Variants of a minibinder against a Bifidobacterium monooxygenase

The target was the antibiotic biosynthesis monooxygenase from Bifidobacterium.

Target sequence: MQVIYATVHVKDENKTEFVRIMTELVTKSAAEPGCAGYNLLQREDDPNEFAFVEFWPTEEAHTAHCDTEHFQTLFPQACALIEGEVEGIISNVLV

Starting binder sequence: GMNRRQFRRAMRQINRLLRRFRRAVRAAAGDPKLQGAVKFTLAFLEAFAKAVRDDYAGRPTTFIDYDDQVAQGAIRMYRYMLRIHLQRIRERQ

Modelled complex:
């Protein structure tokens, strides 16, 4: 089980549209047979910081997700609304 | 659409990404499944580069209008995907 934890920073004026796009991406991604979990989080003490927390049973499942039409269409749109870069880390579930 | 300055900046960023992805393909040679995944992402980036050039030149594309914001969003996505691939390559070593 791999977990992806990625953070982004979104200005106030872009938050509503960012969440709208990500809601569609999350909904479609959660329907993938290879997806064990996909959530958008908003940091409680910094509402301009968001995180994607994704659960993929295998690397192949995550690779297949990145190749989907919904990822290739929606994720660039979400990335157009962020400041700076997506900061992501892959981790393995130990327990 | 992009103006000339925006287009040149985007193409510099894309060309740098293309070079980095090609290096990542070579670095993944020890794991055929991982190398295949990196090659597949590279193919999308190559198609994106062509679409940006075609759109700027006024040629038909299969994608939407590439203004600077849309192009920069895609570039951020490909940089992120490269970081993910590089983390996986490092884990193999």

All structures and binding effects described here came from a predictive model, not from experiments.

The first mutant changed Ile84 to Ser in the binder's third helix, where the isoleucine had rested against target Ile90. The replacement was predicted to weaken binding. Serine only grazed Ile90, probably being too short and polar to maintain the hydrophobic contact.

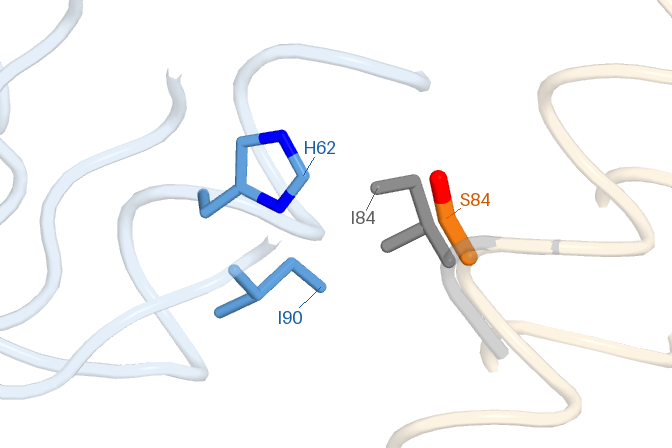
Binder Ile84 (gray) to Ser (orange), with target His62 and Ile90 in blue. Dashes in these pictures mark polar contacts in a single prediction; some don't hold up in repeat predictions, and the text doesn't count them.

On the same helix, Tyr80 to Leu replaced a ring that lay against target Ala6, Phe75 and Val86. This was expected to reduce affinity sharply. The mutant could not be placed reliably on the target, suggesting that a smaller aliphatic side chain could not fill this hydrophobic patch.

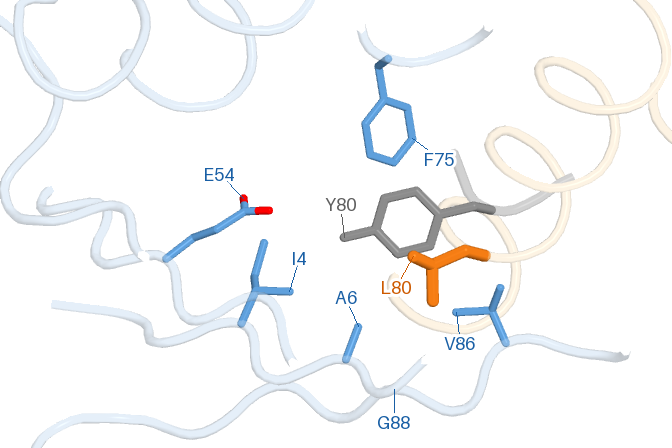
Binder Tyr80 to Leu, with target residues including Ala6, Phe75 and Val86.

Arg92 to Glu, near the binder's C-terminus, altered a residue that formed a salt bridge with target Glu59. The mutant was inferior by the score. The new carboxylate sat close to Glu59, presumably turning attraction into repulsion.

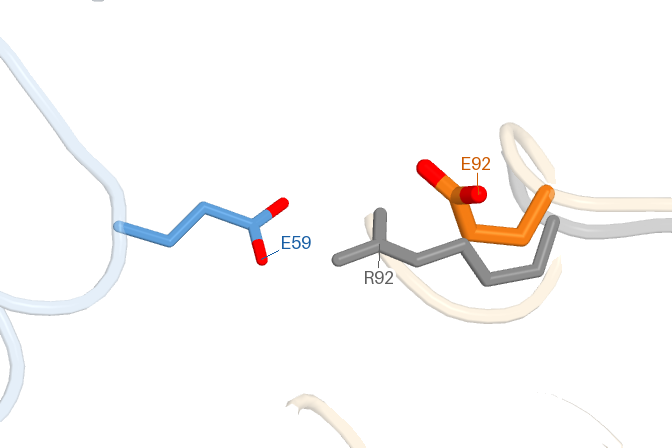
Binder Arg92 to Glu, with target Glu59.

Arg76 to Ser changed a third-helix residue that hydrogen-bonded to the backbone of target Cys79 and Gly84 and leaned on Cys79 and Ile82. It was predicted to weaken binding greatly. No dependable binding mode emerged, likely because serine could not reach those backbone groups.

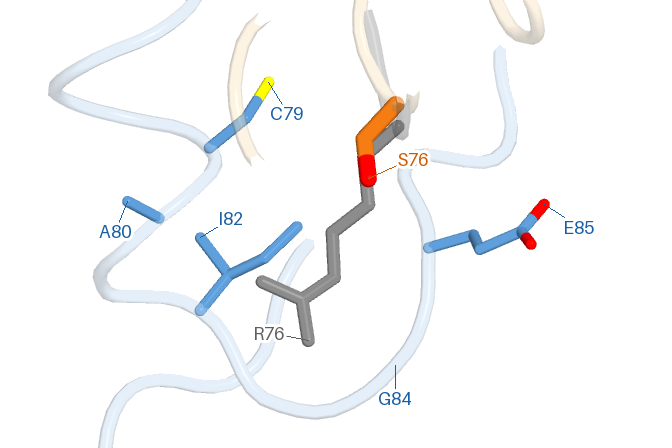
Binder Arg76 to Ser, with target residues including Cys79, Ile82 and Gly84.

Arg88 to His came next. This binder arginine had hydrogen-bonded to target Gln2 and His62 while contacting Glu59, His62 and Ile90. The replacement was expected to hurt badly, and the arrangement of the complex became uncertain. Histidine probably lacked the reach to span these partners.

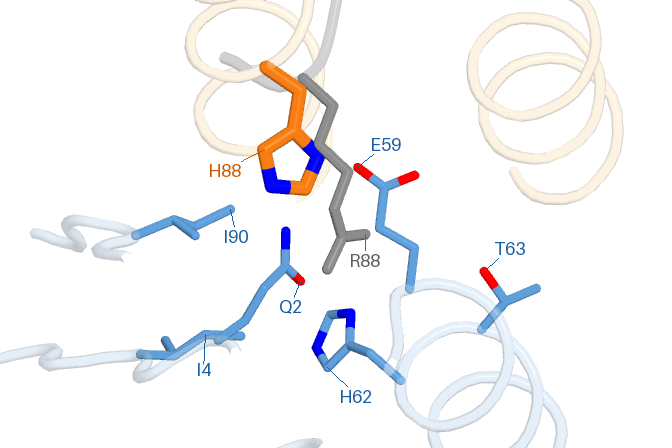
Binder Arg88 to His, with target residues including Gln2, Glu59, His62 and Ile90.

With the starting design still the parent sequence, Met77 to His altered a third-helix residue nestled against target Phe71, Phe75 and Pro76. It was predicted to strengthen binding greatly, and this mutant became the parent sequence. Histidine kept the same neighbors, and its flat ring may have fitted their rings better than flexible methionine did. Elsewhere, binder Arg88 gained a salt bridge to target Glu59, binder Arg79 settled against target Glu85, and binder Ala37 eased away from target Thr63.

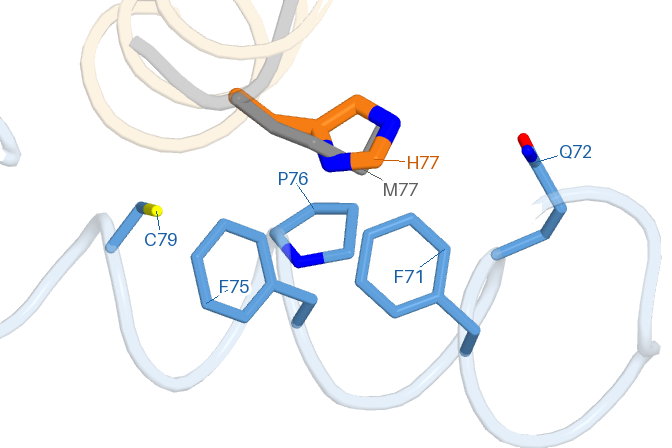
Binder Met77 to His, with target residues including Phe71, Phe75 and Pro76.

Met2 to Leu lay in the binder's N-terminal loop, which at this position had no lasting contact with the target. The mutant was far inferior by the score. Leucine made no lasting contact either. Binder Glu91 now sat near the similarly charged target Glu59, but the contacts did not clearly explain so large a loss.

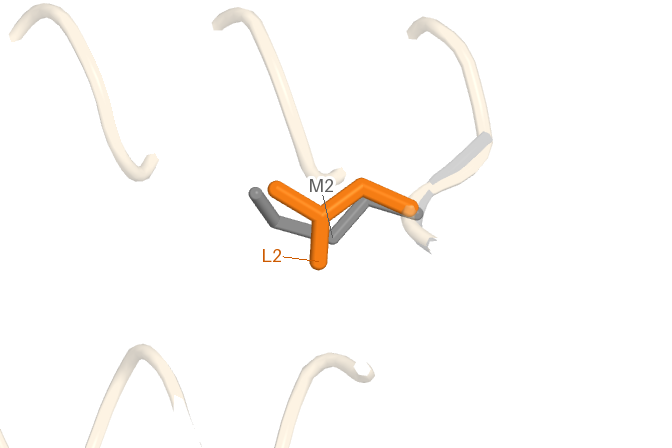
Binder Met2 to Leu, with no target residue near enough to draw.

Gly73 to Lys added a side chain where the binder's third helix had just brushed target Pro76, Cys79 and Ala80. Affinity was expected to fall steeply. The model gave no trustworthy placement, perhaps because the two helices approached too closely to admit lysine.

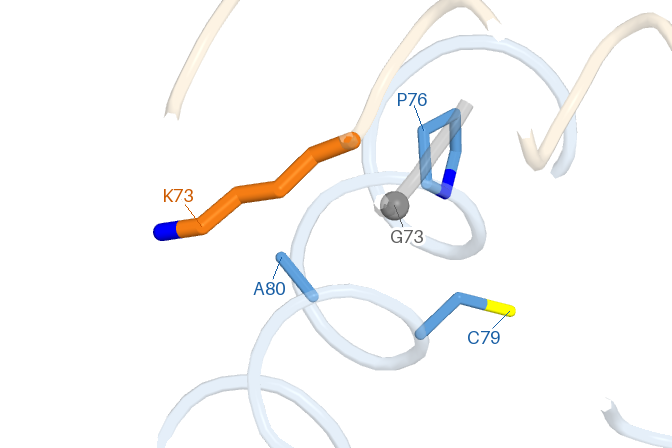
Binder Gly73 to Lys, with target Pro76, Cys79 and Ala80.

One turn earlier in the binder, Gln69 to Phe replaced a residue that touched target Ala80 and hydrogen-bonded to its backbone. Predicted binding was about the same, so the parent sequence stayed. Phenylalanine lost the hydrogen bond but contacted both Ala80 and Leu81, possibly an even trade. Binder Gln87 also gained a hydrogen bond to the backbone of target Gly88.

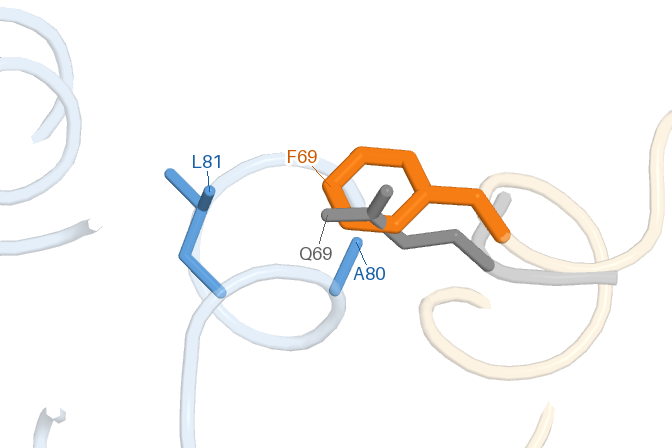
Binder Gln69 to Phe, with target Ala80 and Leu81.

Gln69 to Met exchanged the same binder glutamine beside target Ala80. The mutant was roughly level by the score and was not kept. Methionine touched Ala80 without the hydrogen bond, so that bond appeared dispensable in both mutants.

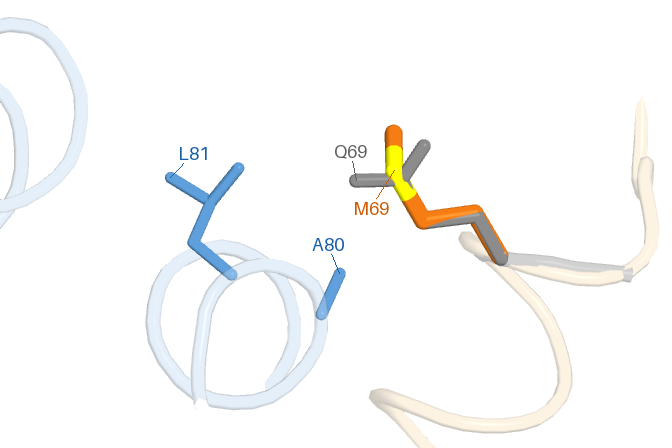
Binder Gln69 to Met, with target Ala80 and Leu81.

Arg83 to Glu reversed a charge on the third helix, where arginine had formed a salt bridge with target Glu87 and a hydrogen bond to the backbone of Val86. Affinity was expected to stay much the same, and the parent sequence was retained. Glutamate had no persistent target contact, while binder Gln87 again bonded to the backbone of target Gly88. The arginine's interactions may have been worth little, or been offset by that bond.

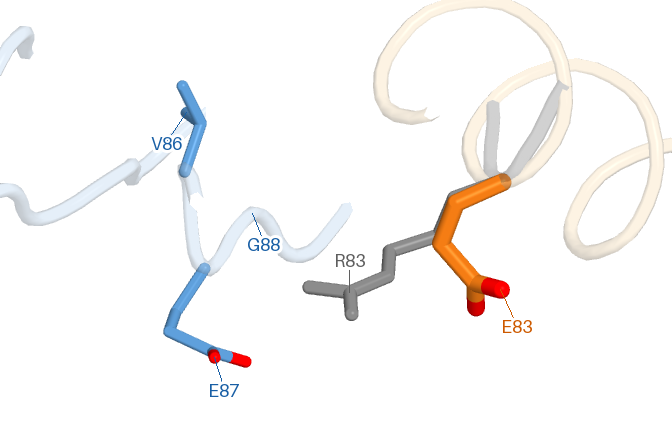
Binder Arg83 to Glu, with target Val86, Glu87 and Gly88.

In the binder's second helix, Ala37 to Ser modified a residue in only glancing contact with target Thr63. It was expected to hurt considerably, and no reliable complex was obtained. Serine might have destabilized the helix, but so slight a contact did not account for the result.

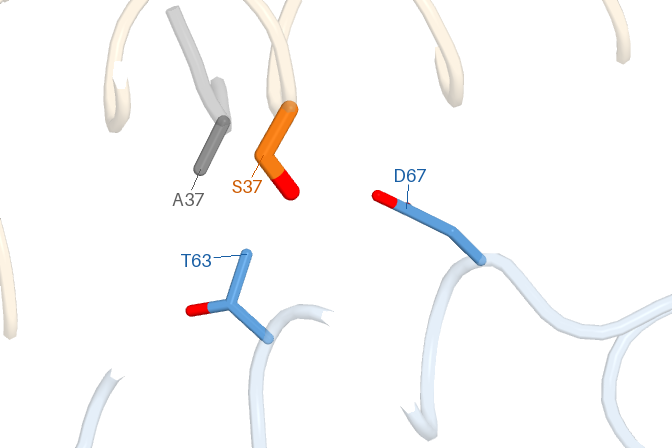
Binder Ala37 to Ser, with target Thr63 and Asp67.

Arg79 to Tyr replaced a third-helix residue that lay along target Glu85 and formed a salt bridge with it. This was predicted to weaken binding severely. The binder's position became uncertain, plausibly because a neutral ring could not reproduce the charge pairing.

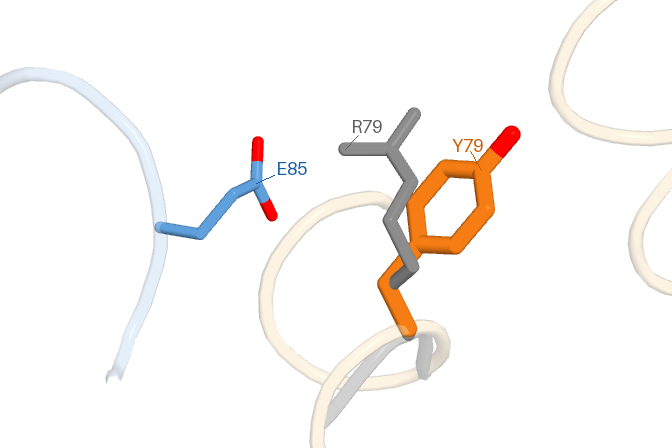
Binder Arg79 to Tyr, overlaid on the parent's pose, with target Glu85.

Arg88 to Asn revisited the binder arginine that engaged target Gln2, His62 and Ile90 and now also formed a salt bridge with Glu59. The mutant was far inferior by the score and had no well-defined placement. As with histidine, the likely cause was the loss of both length and positive charge.

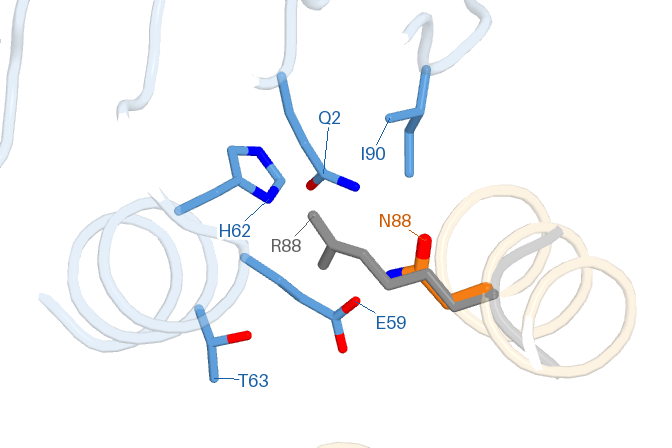
Binder Arg88 to Asn, overlaid on the parent's pose, with target residues including Gln2, Glu59, His62 and Ile90.

Phe44 to Arg changed a second-helix residue that rested on target Gln72. The replacement was expected to enhance affinity and was carried into the parent sequence. Arginine kept that contact and added a hydrogen bond to Gln72, suggesting that a long polar side chain suited this amide better than a phenyl ring.

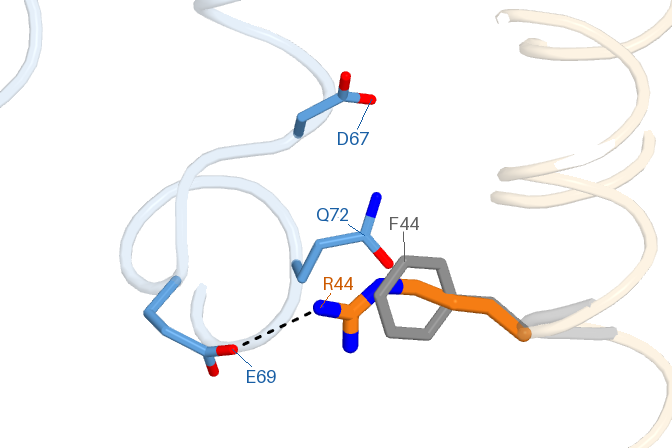
Binder Phe44 to Arg, with target Asp67, Glu69 and Gln72.

Tyr80 to Ala replaced the binder ring that sat against target Phe75 and Val86. It was predicted to weaken binding greatly and was not kept. As with leucine, the model found no convincing complex, consistent with this patch needing a large aromatic side chain.

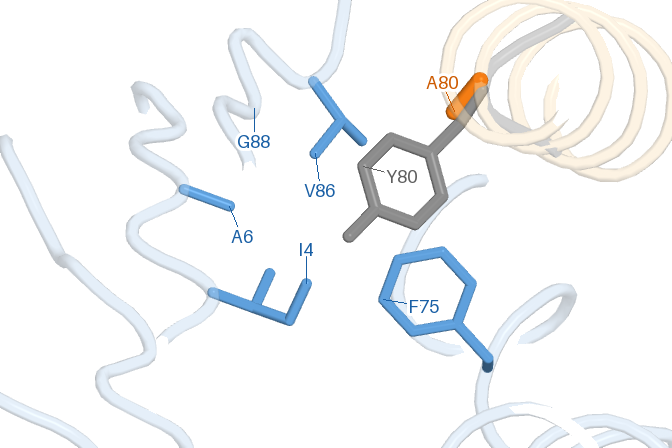
Binder Tyr80 to Ala, overlaid on the parent's pose, with target residues including Ala6, Phe75 and Val86.

The best design combined Met77 to His with Phe44 to Arg and was far superior to the start by the score.

Final binder sequence: GMNRRQFRRAMRQINRLLRRFRRAVRAAAGDPKLQGAVKFTLARLEAFAKAVRDDYAGRPTTFIDYDDQVAQGAIRHYRYMLRIHLQRIRERQ

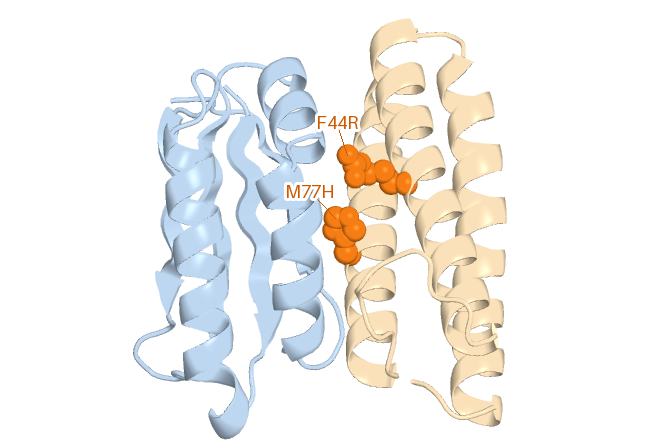
The final complex, with the target pale blue, the binder pale orange and the side chains that differ from the start as orange spheres.

Overall, the predictions favored a binder whose third helix carried most of the interface. They preferred rings against the target's hydrophobic surface, with His77 on target Phe71, Phe75 and Pro76, and Tyr80 on target Phe75 and Val86. Alongside these, they favored the hydrophobic Ile84 on target Ile90. Around this core they favored long, positively charged hydrogen-bond donors: Arg76 for the backbone of target Cys79 and Gly84, Arg79 for target Glu85, Arg88 for target Gln2, Glu59 and His62, Arg92 for target Glu59, and Arg44, on the second helix, for target Gln72.

Binder positions 69 and 83 tolerated the replacements tried, so a modelled hydrogen bond or salt bridge did not always mark an essential residue. The predictions argued against shortening the side chains at binder positions 76, 80, 84 and 88, putting a neutral ring at 79, placing an acid at 92, or adding bulk at Gly73. They also favored keeping binder Met2 and Ala37, for reasons the contacts left unclear.